The target is a nucleotide pyrophosphohydrolase from Aquificota, possibly one domain of the full protein.

Target sequence: MEEKDKISRFDMKLAEEITNLERFIIKSPLGTKEFWSEWQQKLGEIVITKSAIKKTLSTYKYKPSDEKLLKLEATLEAYKEIASYLELLRITALKLKGIDVDAWDIFDINNTEDEEDDYI

Starting nanobody sequence: QVQLVESGGGLVQPGRSLRLSCAASGYTFNFLIMAWYRQAPGKQRELVASILLGGTALYADSVKGRFTISRDNGKNTVYLQMNSLKPEDTAVYYCNVGAGKYWGQGTQVTVSS

Co-folded model of the target and the binder:
Amino acid sequence: MEEKDKISRFDMKLAEEITNLERFIIKSPLGTKEFWSEWQQKLGEIVITKSAIKKTLSTYKYKPSDEKLLKLEATLEAYKEIASYLELLRITALKLKGIDVDAWDIFDINNTEDEEDDYI
Amino acid sequence: QVQLVESGGGLVQPGRSLRLSCAASGYTFNFLIMAWYRQAPGKQRELVASILLGGTALYADSVKGRFTISRDNGKNTVYLQMNSLKPEDTAVYYCNVGAGKYWGQGTQVTVSS
């Protein structure tokens, strides 16, 4: 499979994920059983896809066009944003139940993975 | 090199309105998530509202029905319209983009008679 085809599939997948994320927010009231089930599934899918994009970036020794590399990097950043947003939803739902959660830690989920895959 | 410029805070009487703005510069693409947080003295920073690229918004229960988040993707700018302000809305309001990656310096909102 060409590297162009992989990058294009990630872009199509991101568009679907954004649409699905917006539907999830509208349809699933925070903290319900339905919310938690879908939240867990979405987080798993997002983490897997984010890791696959990171792996694709790390294996490029011959750069695609500058535009395609920039687009793939932007796609990775979008998946990091989605992962952080899912964590924000979890913390918000817990706070609605009176569970005290430190909101300052919601953004650490991407930092750990960034350190593992960071390229200089 | 991403820079956030917040504006629109101030001192207002209860029941009045304010509109906050935060313009992001130095980034080529639109952020998927833009948000407003606030922090009152002695309290933890809390989400006020967030908005996705497509316009879907999430609100804290304490502001639902009074505040409206919106964004202008052409200007990479997020807004918070704050209506029917209450003394408990008094806080420093922070713009956030990139899901925690970039934070504004904060703008003070004080609601007092």

Every structure here is computed, and so is every outcome, worked out by comparing how a structure prediction model scores the interfaces; nothing was measured in a laboratory.

## Round 1: F29S and I33V

Two CDR1 residues of the binder change together. In the starting design, F29 packs against the target's A74. I33 sits deeper in the interface, where its backbone hydrogen-bonds to the target's E81 and its side chain rests on E81 and Y85.

The pair is predicted to be helpful, so both substitutions are carried forward and the result becomes the parent sequence. S29 has no steady contact with the target, while V33 keeps everything I33 had. Elsewhere, the binder's L58 gains a contact with the target's L30. Valine is slightly smaller than isoleucine but just as greasy, which probably explains why it fits the same spot. How much each substitution contributes can't be separated.

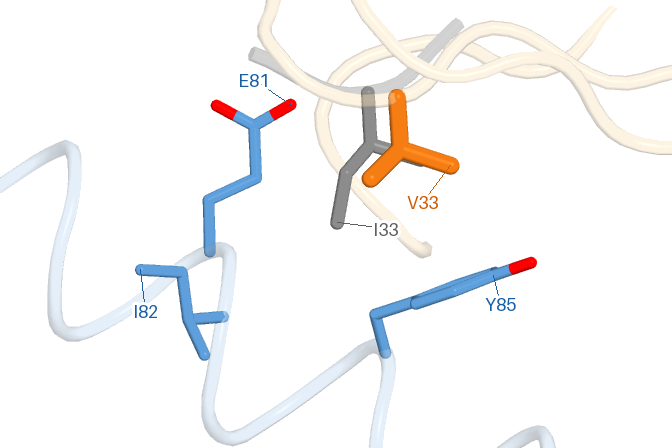
I33V beside the target's E81, I82 and Y85, with the old side chain in gray, the new one in orange and the target's residues in blue. The close-ups each come from a single predicted structure, whose polar contacts are dashed; the text counts only contacts that most of the models share.

## Round 2: G54S and G100R

G54, in CDR2, makes a backbone hydrogen bond to the target's E22. G100, in CDR3, only brushes the target's F107. Serine gives the first position a small polar side chain, and arginine gives the second a long, positively charged one.

The calculation sees no real difference, and the parent sequence stays as it was. S54 still hydrogen-bonds to E22, now through its side chain, and R100 lies against the target's L88. In exchange, the binder's L47 loses its contact with L88 and T56 loses its hydrogen bond to E22. These gains and losses may roughly cancel.

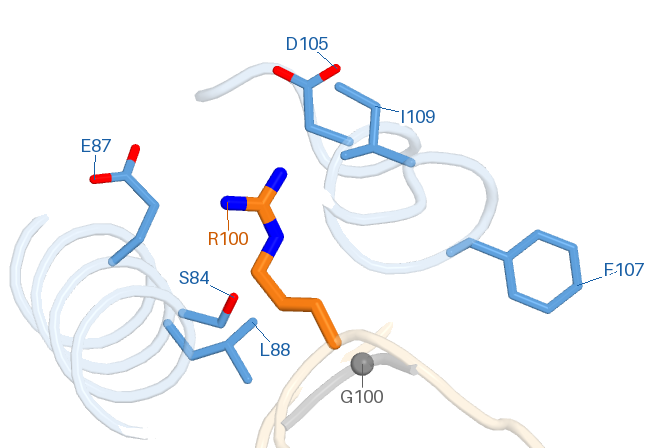
G100R with the target's S84, E87, L88, D105, F107 and I109.

## Round 3: L32S and K101R

L32, in CDR1, packs on the target's I18, E81 and I82, and its backbone hydrogen-bonds to E81. K101, in CDR3, forms a salt bridge with the target's E77. The first substitution swaps a greasy side chain for a small polar one; the second keeps the positive charge.

Together they are expected to hurt, and neither is kept. S32 holds on to the backbone hydrogen bond but no longer reaches I18 or I82, while R101 still pairs with E77. The lost greasy contact at position 32 is the likelier cause, though the two changes were not tested apart.

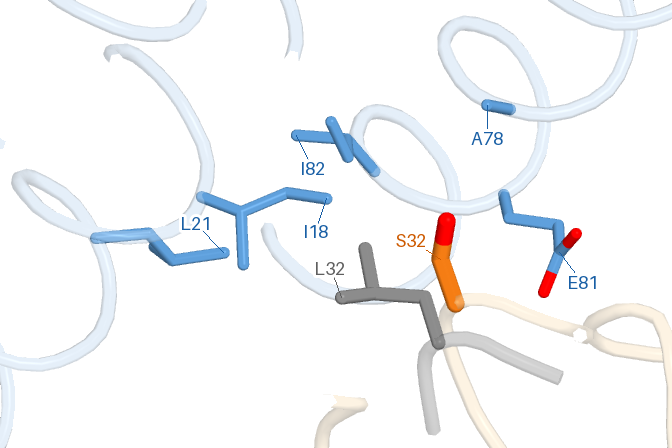
L32S with the target's I18, L21, A78, E81 and I82.

## Round 4: L32F

Here L32 changes alone, to a larger, aromatic residue. The parent leucine packs on the target's I18, E81 and I82 and has its backbone hydrogen bond to E81.

This variant is expected to be a weaker binder, and the parent sequence stands. The contacts don't show why: F32 keeps all of them and adds one with the target's L21. Perhaps the ring is simply too bulky to sit comfortably here, but that is a guess from size alone.

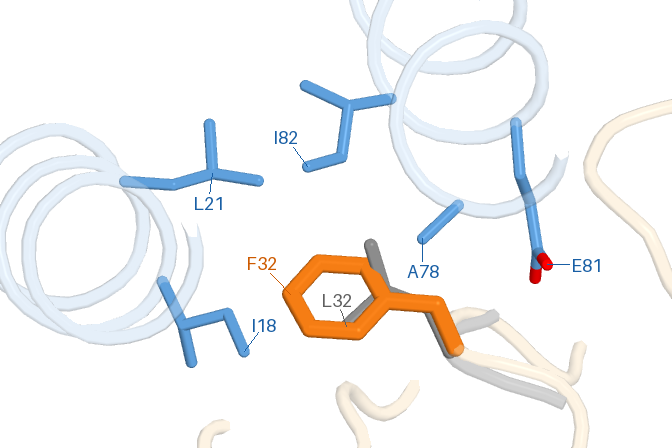
L32F with the target's I18, L21, A78, E81 and I82.

## Round 5: F31G and L32Q

F31 only grazes the target's E81, whereas its neighbor L32 is buried against I18, E81 and I82. Glycine removes the first side chain altogether, and glutamine puts a polar group in place of the second.

The calculation disfavors the pair, and the parent sequence is unchanged. G31 still sits near E81. Q32 keeps the backbone hydrogen bond to E81 but trades I18 and I82 for the target's A78. A polar side chain is probably a poor match for the greasy surface that leucine covers, although the loss of F31 could also play a part.

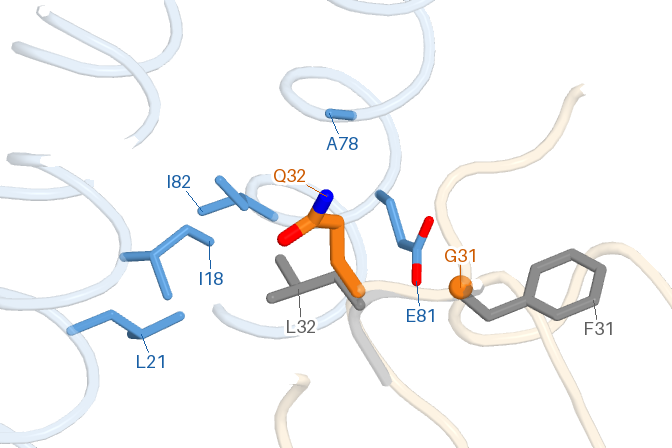
F31G and L32Q with the target's I18, L21, A78, E81 and I82.

## Round 6: N30S

N30, also in CDR1, has no steady contact with the target. Serine is smaller and still polar.

The substitution is predicted to be harmless, and the parent sequence keeps its asparagine. S30 doesn't touch the target either, so there is little here for the change to disturb.

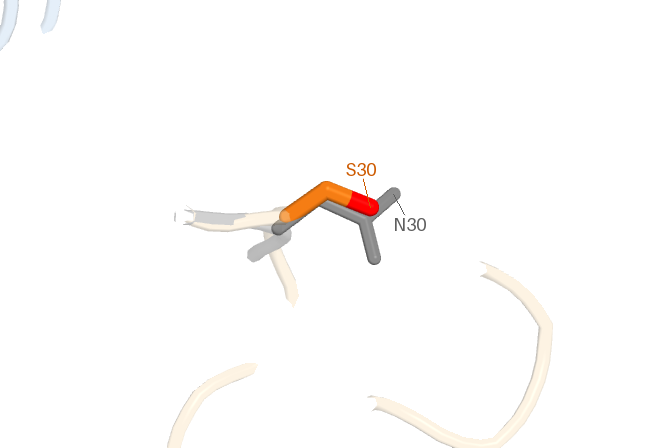
N30S, with no target residue close enough to be drawn.

## Round 7: G100R

This is the CDR3 half of round 2, now on its own. G100 comes close to the target's F107 without really engaging it.

Predicted affinity is essentially unchanged, and glycine stays. R100 extends toward the target's E87 and I91 but makes only glancing contact with them. A positive charge near E87 might be expected to help, yet the model shows no firm salt bridge, which fits the flat result.

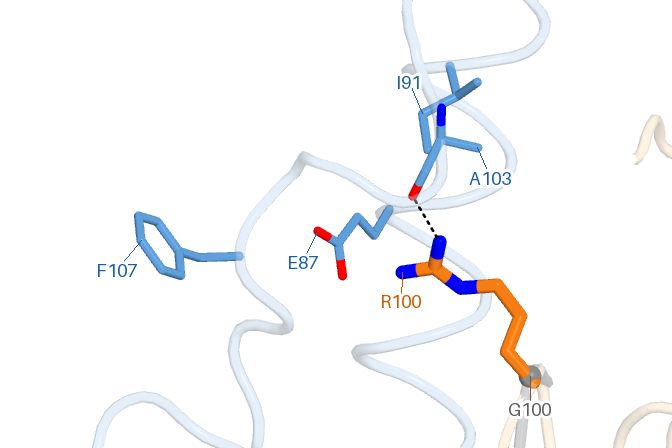
G100R with the target's E87, I91, A103 and F107.

## Round 8: G54D and K101F

G54 offers its backbone hydrogen bond to the target's E22, and K101 its salt bridge to E77. Aspartate brings a negative charge to the first position, while phenylalanine removes the positive charge from the second.

The pair is predicted to be strongly harmful, and neither change is kept. The model can't settle on a reliable placement for this variant, so its contacts can't be read. Charge offers a plausible reason: D54 would sit near the negative E22, and F101 can't pair with E77. Which matters more is unknown.

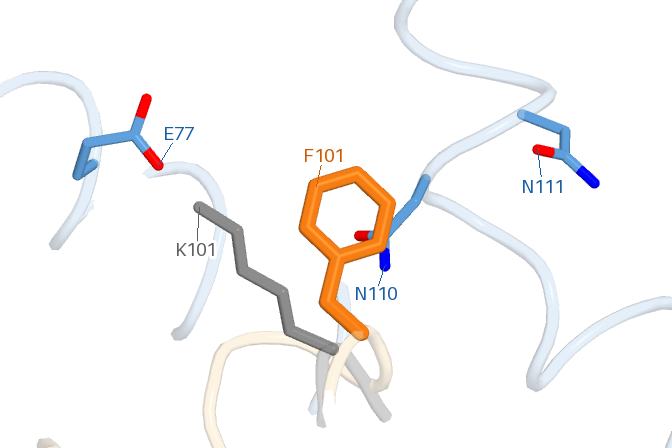
K101F laid onto the parent's pose, with the target's E77, N110 and N111.

## Round 9: L52F and G54I

Both changes are in CDR2. L52 packs on the target's L21, E22 and Y85, and G54 makes its backbone hydrogen bond to E22. Both replacements are bulkier.

The calculation disfavors this pair by a wide margin, and the parent sequence remains. Again the model gives no trustworthy pose, so there are no new contacts to interpret. Crowding is a reasonable suspicion, since both side chains grow where the loop meets the target, but the blame can't be divided between them.

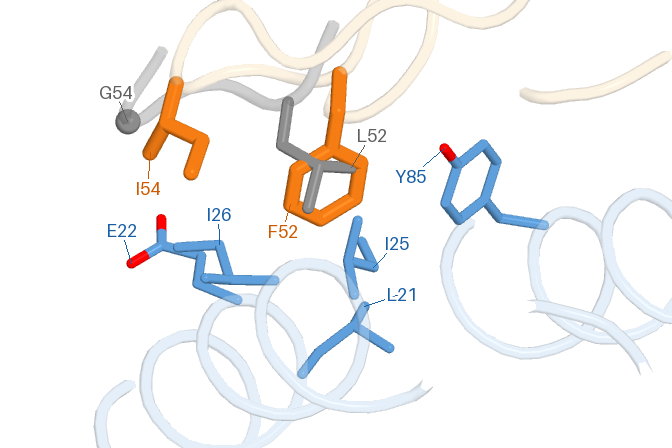
L52F and G54I with the target's L21, E22, I25, I26 and Y85.

## Round 10: T56V

T56, in CDR2, hydrogen-bonds to the target's E22 and packs on E22, I25 and I26. Valine has nearly the same shape but lacks the hydroxyl group.

The outcome is neutral, and threonine stays in the parent sequence. V56 loses the hydrogen bond but keeps all three packing contacts. With two isoleucines beside it, a greasier side chain may make up for the missing bond.

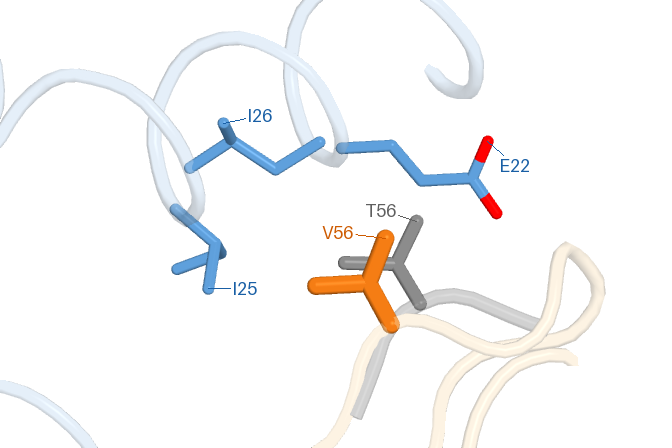
T56V with the target's E22, I25 and I26.

## Round 11: G55I

G55 lies close to the target's E22 without packing firmly on it. Isoleucine puts a branched, greasy side chain where there was none.

This substitution is expected to hurt, and it is dropped. I55 gains no real hold on E22, and the neighboring G54 loses its backbone hydrogen bond to that residue. The binder's L32 picks up a contact with the target's A78, which evidently doesn't compensate. The added bulk probably shifts the loop.

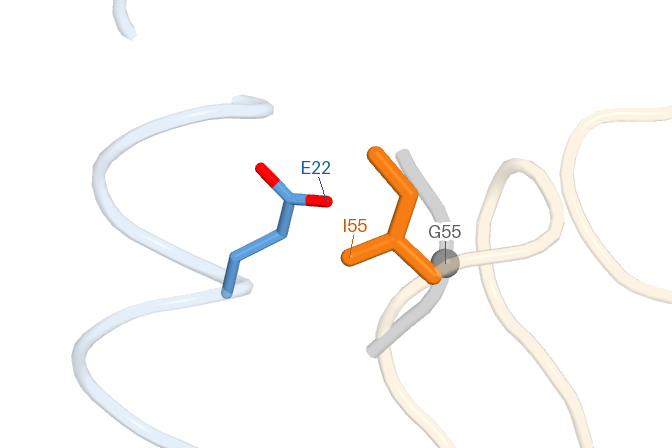
G55I with the target's E22.

## Round 12: G55A

The same glycine now gains just one methyl group, beginning from the same loose approach to E22.

The change is predicted to be harmless, and the parent sequence keeps G55. A55 sits near E22 much as the glycine did, and the hydrogen bond from G54 survives. Set beside G55I, this suggests that the position tolerates a very small side chain but not a large one.

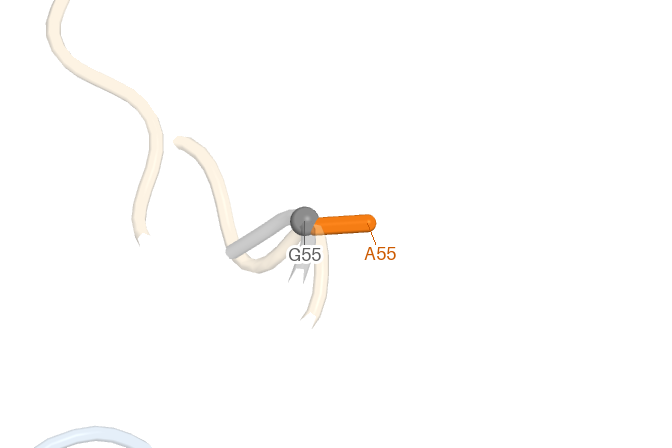
G55A, with no target residue close enough to be drawn.

## Round 13: L32P

L32 changes alone again, this time to proline, whose ring restricts the backbone. The leucine's contacts are with I18, E81 and I82, plus the backbone hydrogen bond to E81.

The variant is expected to be a weaker binder, and leucine is retained. P32 packs on the target's I18, A78 and E81 but loses both I82 and the hydrogen bond. The binder's L53 gains I18, while L58 loses L30 and A99 loses S84. Proline's rigidity is the likely reason the backbone bond disappears.

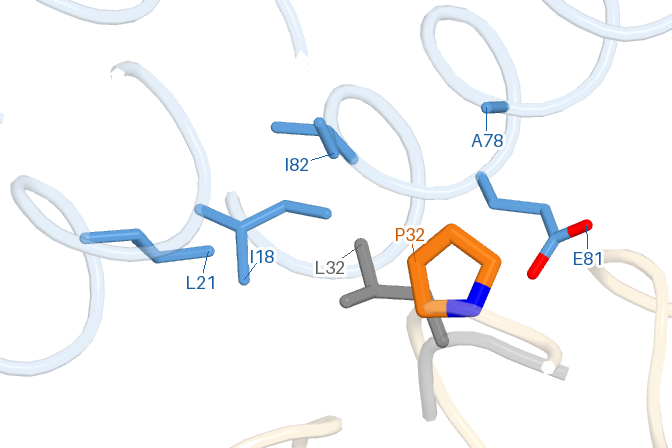
L32P with the target's I18, L21, A78, E81 and I82.

## Round 14: F31I

F31 just skims the target's E81. Isoleucine is smaller and not aromatic, though still greasy.

The calculation is indifferent, and phenylalanine stays. I31 skims E81 in the same way, so the aromatic ring doesn't seem to be doing anything essential here.

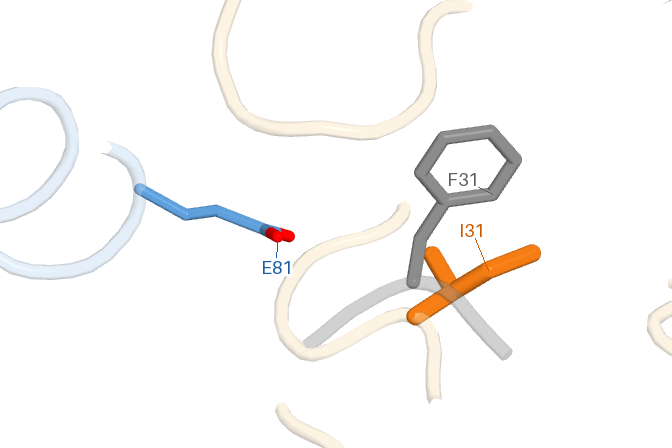
F31I with the target's E81.

## Round 15: L32M and A99L

L32 has its familiar contacts with I18, E81 and I82. A99, in CDR3, is a small residue packed on the target's E81, S84 and Y85. Methionine is more flexible than leucine, and leucine is much larger than alanine.

Predicted affinity falls sharply, and neither substitution is carried forward. M32 keeps all of the old contacts, backbone hydrogen bond included, while L99 loses E81. That points toward crowding at position 99, but only tentatively, because the two changes came together.

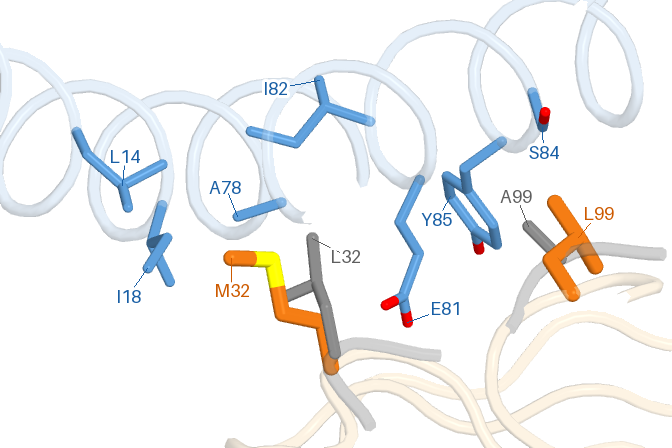
L32M and A99L with the target's L14, I18, A78, E81, I82, S84 and Y85.

## Round 16: T56H

Back at T56, with its hydrogen bond to E22 and its packing on E22, I25 and I26, the replacement is now a larger, ring-bearing polar residue.

The substitution is predicted to be harmful, and threonine remains. H56 still packs on I25 and I26 but has no contact with E22, and the binder's L58 lets go of L30. Since T56V gave up the same hydrogen bond at no predicted cost, the size of histidine is a likelier culprit than the missing bond.

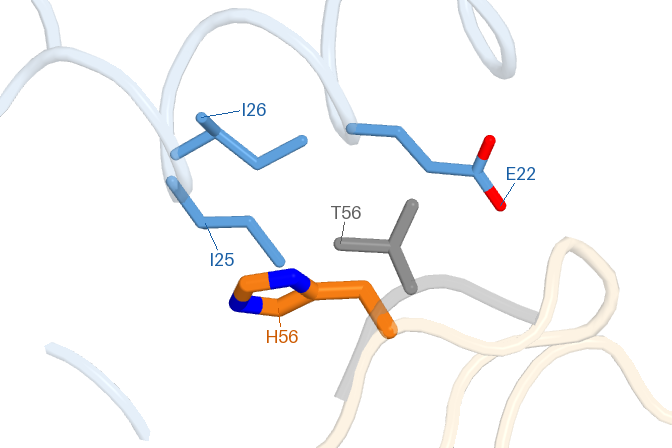
T56H with the target's E22, I25 and I26.

## Round 17: L58I

L58, toward the end of CDR2, packs on the target's L30. Isoleucine has the same atoms, but its branch sits closer to the backbone.

The substitution is favored by the calculation, and I58 joins the parent sequence. The side chain now packs on the target's L89 instead of L30. One greasy contact replaces another, so the gain probably comes from a better fit of shape, though the contacts alone don't prove it.

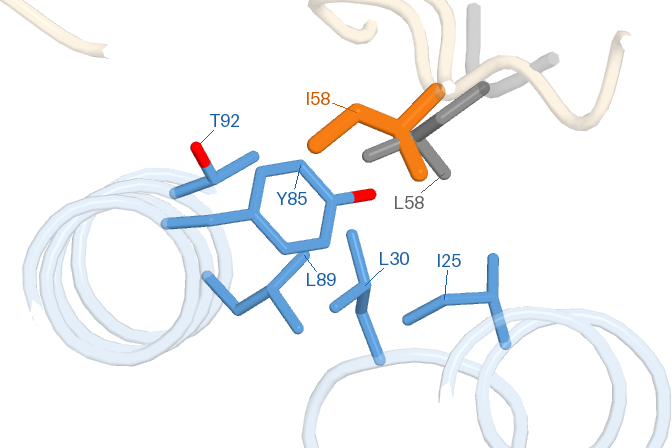
L58I with the target's I25, L30, Y85, L89 and T92.

## The resulting design

The best design overall carries F29S, I33V and L58I. It is predicted to be a stronger binder than the starting nanobody, with moderate confidence in the modelled interface.

Final nanobody sequence: QVQLVESGGGLVQPGRSLRLSCAASGYTSNFLVMAWYRQAPGKQRELVASILLGGTAIYADSVKGRFTISRDNGKNTVYLQMNSLKPEDTAVYYCNVGAGKYWGQGTQVTVSS

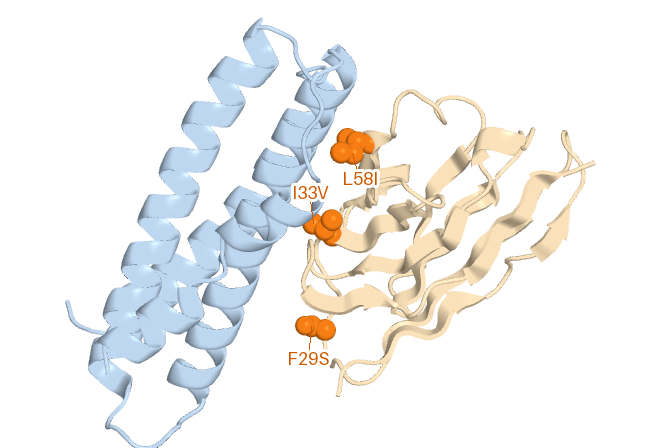
The whole final complex, with the target in pale blue, the binder in pale orange and the side chains that differ from the start as orange spheres.

## What this target wants from a binder

The predictions favor a greasy core with a few polar anchors around it. Position 32 is the most demanding: leucine covers I18 and I82, and serine, glutamine, phenylalanine, proline and methionine all appear in disfavored variants. Only phenylalanine and proline were tested there alone. Position 33 accepts valine, and position 58 favors isoleucine over leucine.

In CDR2, keep position 56 compact: threonine and valine do equally well, histidine worse. Position 55 should stay tiny, as glycine or alanine. At position 54, glycine is the safe choice; serine appeared in a neutral pair, while aspartate and isoleucine appeared in strongly disfavored ones. L52 is also best left alone, with the same doubt.

In CDR3, a positive charge at position 101 suits the target's E77, and a small residue at 99 looks wise, though neither position was tested by itself. Positions 30, 31 and 100 tolerate the single changes tried, so they matter less. Above all, avoid bulk where the loops run close to the target, and negative charge near E22 and E77.